Sequence variants of a minibinder against a zinicin-like metallopeptidase

The target was a zinicin-like metallopeptidase from Actinomycetes, possibly a single domain of the full protein. The site comprised an acidic helix, a neighbouring strand and nearby loops.

Target sequence: MPSDLPVYRSRAQAFDDLVLDAVERLERLWARELANVDFLVEDVPPVPPHGELSETIPFSRLETGPEDRARIVVYRRPVEIRTKDPDEMALLVHEAVVEEVANLLGMEPESVDPEN

Starting 94-residue minibinder: PRVRVVGERIPDGVEVNLSMRPEDVASRAELRRIAAAGVQIGIAALRELTGTSPETPLPVRSRVLLSEEEDEEAAAAGGPARVIVIHIRVTPDQ

Here is the predicted structure of the unmutated complex.
């Protein structure tokens, strides 16, 4: 039964890998604090319900959900529009996740990940 | 729900990717149940990779990322292209 799984294959989804890498790094630092946090990727931010015009497009958001579970959502297309350089994209994704974790924990971003 | 399962060895464990169409998932609660099943698939794969018998406890860490993507093959063929992917990494907790 275990040997009847299909052939394993590499993921081609470089953006989602960057999010997972950032999450794994921060979980090593903040395992207890992040235990009840869900991480998600969505393509685009939601359209404001009243058609409000914003001068900035967010890269991420933090939501508090039911049963005290927080959700951190990273938006794929705003980051991809901002940069095509893989190294810069990795930095922007990491900064977006750090910012939302910082907001969640009530800390400065520099305190969330001191190695950067 | 119609769910495609792809597994892969990674340096510290296993990765399981579950793909499905948004119209095949009725609710966020159903997505959580599918993700939980994926974690169990990952644990079973990790047991096989490490040779850990079913009676031996295997402490694990799991990470779950819910993602929305576009399926490029379906888009090129002119069909519905939106896909939900649940990325799951399972590693030993030692």

All structures were computed, and each mutation's effect was inferred from a prediction rather than measured. Every variant was made from, and compared with, the running best, initially the starting design. Mutations refer to the binder.

R89L replaced an arginine on the binder's fourth strand that formed salt bridges with target D17, D21 and E24 and lay against L20 and E24. Predicted binding was far weaker. The complex could not be modelled reliably, probably because leucine cannot pair with these carboxylates.

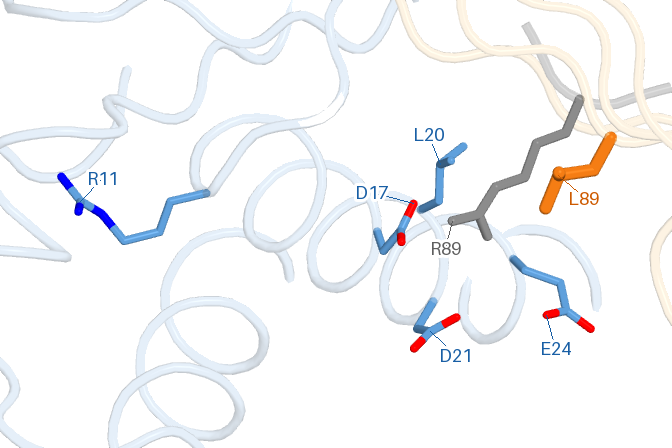
R89L is shown with the old side chain in gray, the new one in orange, and target R11, D17, L20, D21 and E24 in blue. Each close-up shows one of several predicted models, with close polar atoms joined by dashes; the discussion ignores those that don't recur across predictions.

R32Y+R89F changed a first-helix arginine near the like-charged target R69, together with the arginine bridging to the acidic helix. Predicted affinity was much lower, and no dependable binding mode emerged. Loss of the salt bridges was a plausible cause, although the mutations were not separated.

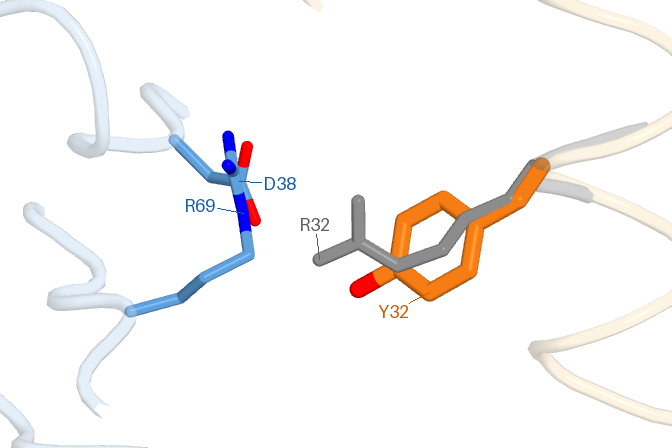
R32Y is shown near target D38 and R69, with the variant laid onto the earlier design's pose.

R9Y altered a first-strand residue that made no consistent contact with the target. Predicted affinity was essentially unchanged. Tyrosine made none either, suggesting that this position lay outside the interface.

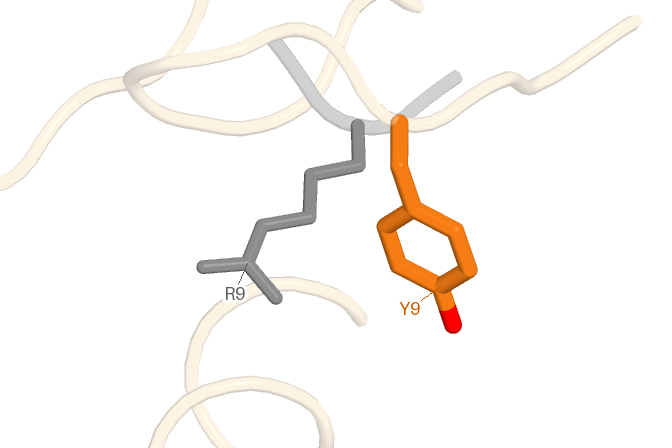
R9Y is shown with no target residue close enough to draw.

E15Q neutralized a second-strand glutamate close to the negatively charged target D17. Predicted binding stayed about the same. Glutamine only grazed target Q13, D17 and L20, and the binder shifted: its E72 gained a salt bridge with target R11, while its L66 lost a backbone hydrogen bond to target F39. These changes may have offset one another.

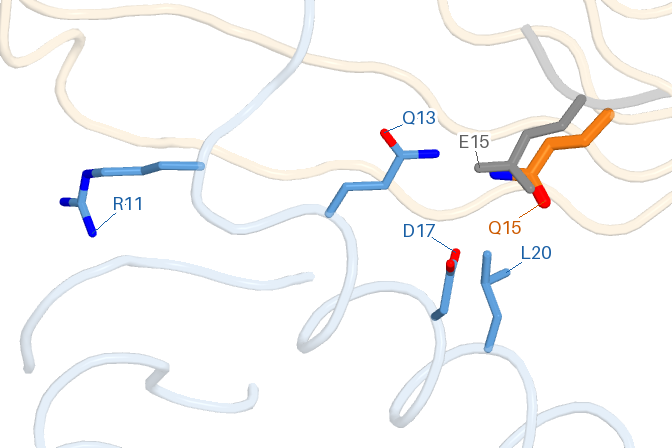
E15Q is shown with target R11, Q13, D17 and L20.

S67M replaced a third-strand serine that hydrogen-bonded to target D16 and R76. The result was much weaker predicted binding, and the binder's placement became uncertain. Methionine lacks the hydroxyl and was probably too long for the space.

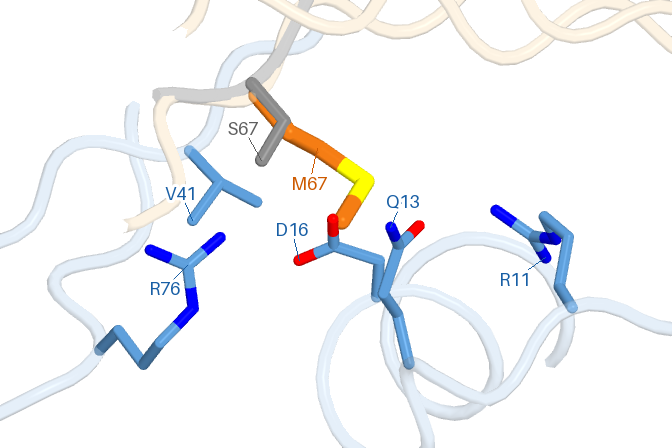
S67M is shown near target D16, V41 and R76, with the variant superimposed on the earlier design's pose.

L66R+R89A removed the arginine facing the acidic helix and changed a third-strand leucine that rested on target L40 and paired through its backbone with F39 and V41. Predicted affinity fell sharply. With no reliable model of the complex, the loss could not be assigned to either mutation, though both removed side chains that had touched the target.

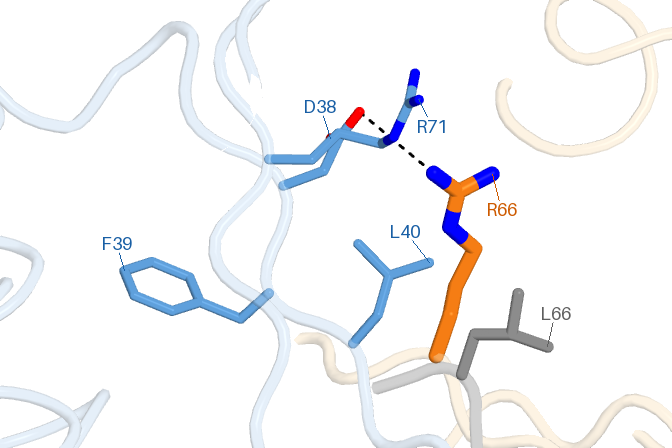
L66R is shown with target D38, F39, L40 and R71.

E69R reversed the charge of a third-strand glutamate near target D16. Predicted binding was far stronger, and this variant became the running best. The arginine formed a salt bridge with D16 and packed against target A12. Binder E70 gained a backbone hydrogen bond to target D43, while binder S67 and E68 lost their hydrogen bonds to target R76. Turning repulsion from D16 into attraction likely explained the gain.

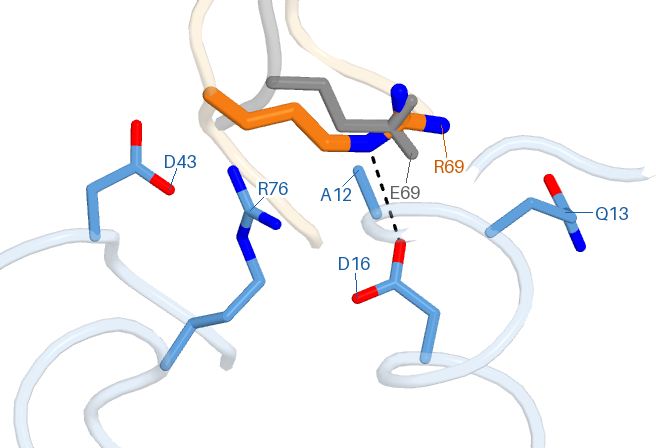
E69R is shown with target A12, Q13, D16, D43 and R76.

R89A, now made alone, truncated the arginine that bridged to target D17, D21 and E24 and touched L20. Predicted affinity was lower. Alanine kept no stable contact, and binder D12 came close to the like-charged target E24, consistent with a need for positive charge opposite this helix.

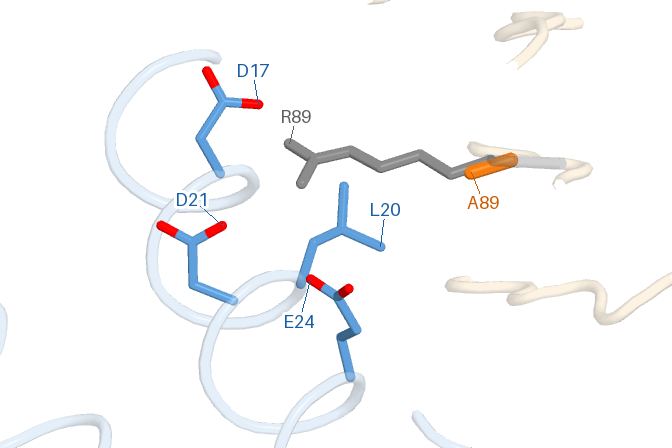
R89A is shown with target D17, L20, D21 and E24.

R69D put an acid in place of the arginine contacting target A12 and D16. Predicted binding weakened greatly. Aspartate only brushed target S10, A12, Q13 and R76. The binder's hydrogen bonds to R76 returned, and that to target D43 disappeared. Like the original glutamate, aspartate seemed poorly suited to the neighbourhood of D16.

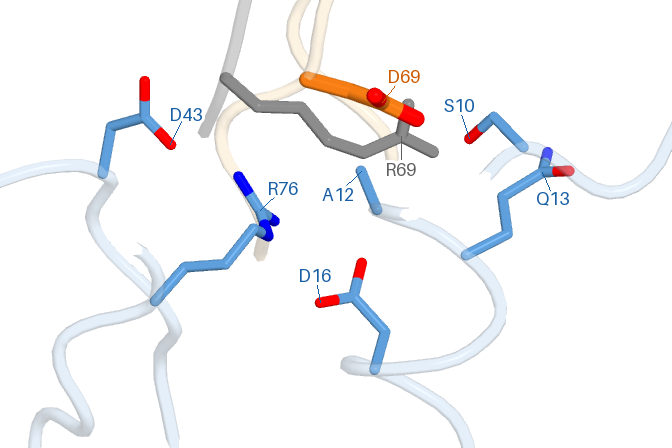
R69D is shown with target S10, A12, Q13, D16, D43 and R76.

E68T changed a third-strand residue whose backbone hydrogen-bonded to that of target V41. There was little difference in predicted affinity. Threonine kept the bond, as expected for a main-chain interaction, although binder R63 lost its packing against target E27.

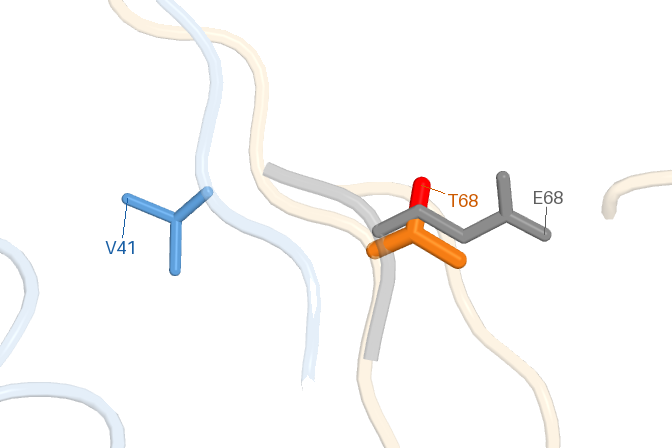
E68T is shown with target V41.

R63K shortened a third-strand side chain that lay against target E24 and E27, formed a salt bridge with E27 and sat near target R28. Predicted binding was weaker. Lysine retained both the packing and the salt bridge, so the contacts did not explain the decline.

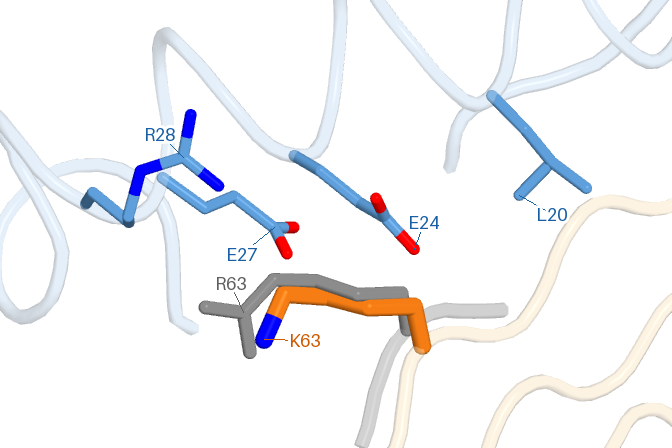
R63K is shown with target L20, E24, E27 and R28.

S67T added a methyl group to the serine hydrogen-bonded to target D16. This lowered predicted affinity. Threonine touched D16 without making the hydrogen bond, perhaps because its branched side chain could not orient the hydroxyl suitably.

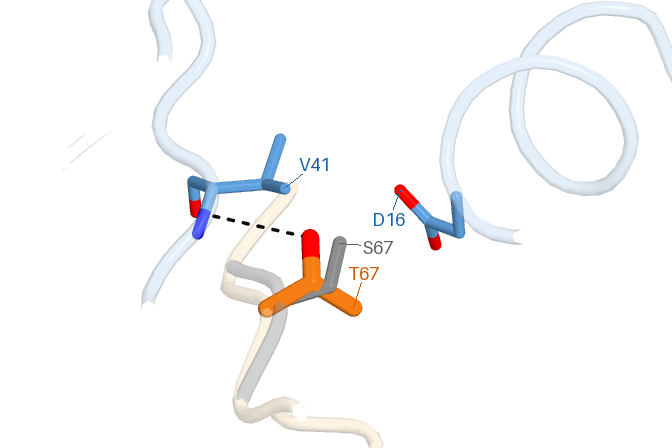
S67T is shown with target D16 and V41.

S67R exchanged the same serine, the partner of target D16, for a long, basic residue. Predicted binding was far weaker, and the binder could not be placed with confidence. As with methionine and threonine, added bulk appeared to be the problem, even with a charge complementary to D16.

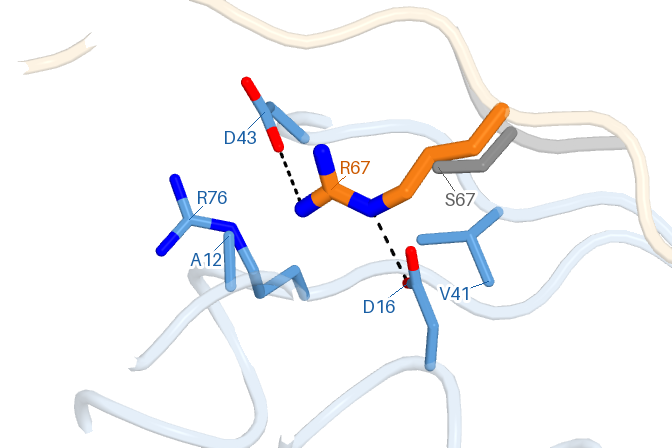
S67R is shown with target A12, D16, V41, D43 and R76.

T91R replaced a fourth-strand threonine that had no persistent target contact. Predicted affinity was higher, and the mutation joined E69R in the running best. The arginine formed a salt bridge with target E24, probably because its length brought the acidic helix within reach. Binder R63 also moved its packing from target E27 to V23 and F39, and binder E72 gained a salt bridge with target R77.

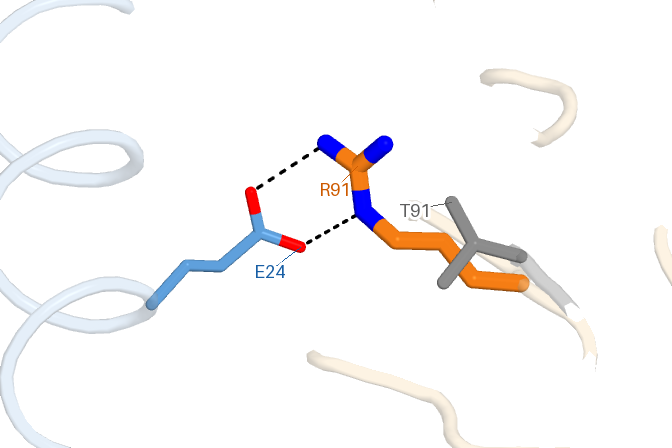
T91R is shown with target E24.

H87R changed a fourth-strand histidine that hydrogen-bonded to target D16 and rested against D16 and L20. Predicted binding was comparable, and the mutation was not kept. Arginine still touched L20, formed a salt bridge with target D17 and hydrogen-bonded to the backbone of Q13. Losing the D16 bond and approaching the positive target R9 may have cancelled these gains.

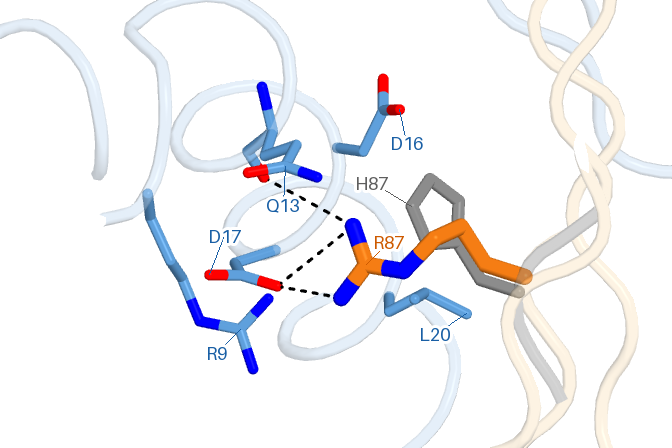
H87R is shown with target R9, Q13, D16, D17 and L20.

R89Y substituted an aromatic ring for the arginine contacting target D17, L20, D21 and E24. A large drop in predicted affinity followed. Tyrosine preserved the L20 packing but none of the salt bridges, and binder E8 lost its salt bridge with target R9. As the other replacements here had suggested, packing apparently could not substitute for charge.

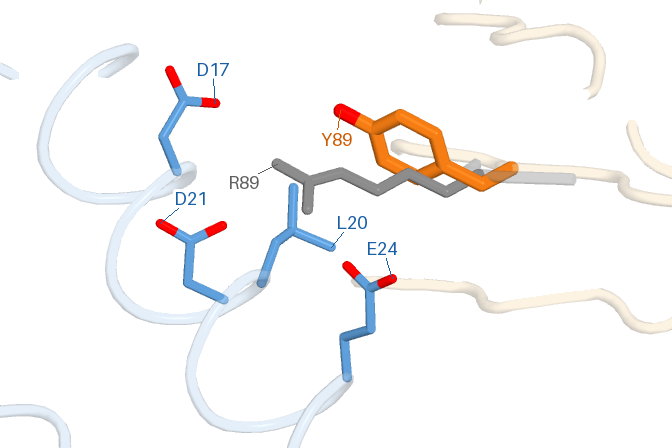
R89Y is shown with target D17, L20, D21 and E24.

E15Q+V85F neutralized the glutamate near target D17 and enlarged a fourth-strand valine that lacked a regular target contact. Predicted binding was stronger, and both mutations entered the running best. Binder Q15 hydrogen-bonded to D17 and F85 lay against target P6, while binder R63 lost its packing with target E24. E15Q alone had made little difference earlier, hinting at a role for the aromatic contact with proline. That comparison used a different background, however, so neither mutation could be given sole credit.

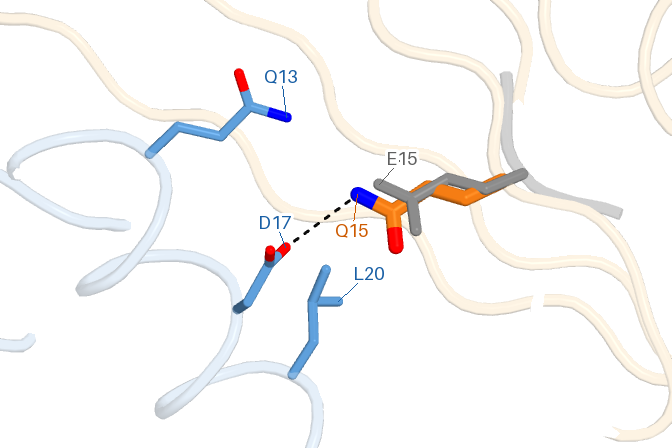
E15Q is shown with target Q13, D17 and L20.

R63K was made again, in a design where the arginine touched target V23 and F39, bridged to E27 and hydrogen-bonded to the backbones of L34 and V37. Predicted affinity was again lower. Lysine kept the salt bridge and lay against target V23, E24 and E27, but lost F39 and the backbone bonds. Arginine's broad guanidinium group may suit this position better, although those bonds could not account for the earlier result.

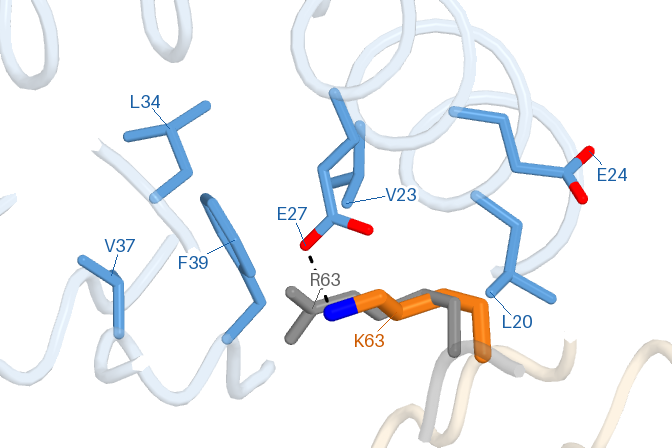
R63K is shown with target V23, E24, E27, L34, V37 and F39.

The best design overall carried E15Q+E69R+V85F+T91R. Its interface was modelled with confidence, and its predicted binding was far stronger than that of the starting design.

Final sequence: PRVRVVGERIPDGVQVNLSMRPEDVASRAELRRIAAAGVQIGIAALRELTGTSPETPLPVRSRVLLSEREDEEAAAAGGPARVIFIHIRVRPDQ

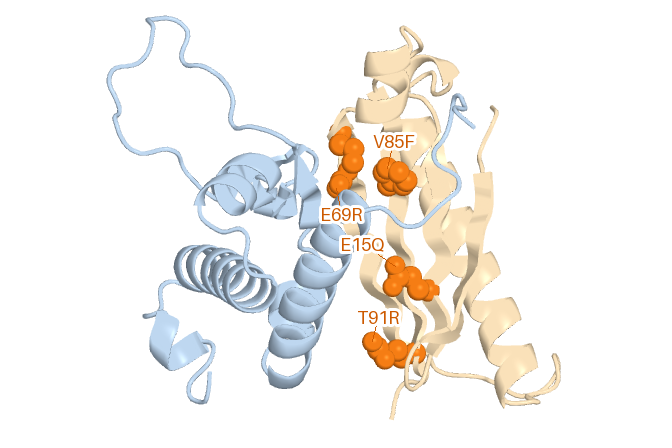
The final complex is shown with the target in pale blue, the binder in pale orange, and side chains that differ from the start as orange spheres.

Taken together, the predictions favored a binder that paired a strand with the target's strand and presented arginines to its acidic helix. The backbones of binder L66 and E68 bonded to target F39 and V41, with threonine tolerated at position 68. Binder L65, which was never varied, sat among the hydrophobic target residues V19, L20, F39, L40 and V41. Arginine was preferred at binder position 89, facing target D17, D21 and E24; at 69, facing D16; at 91, facing E24; and at 63, facing E27. Position 67 favored a small serine able to hydrogen-bond to target D16, while 87 accepted histidine or arginine. Binder Q15 and F85, contacting target D17 and P6, were favored as a pair. The predictions disfavored acids at 69, uncharged replacements at 89, lysine at 63 and larger side chains at 67, even a positively charged one.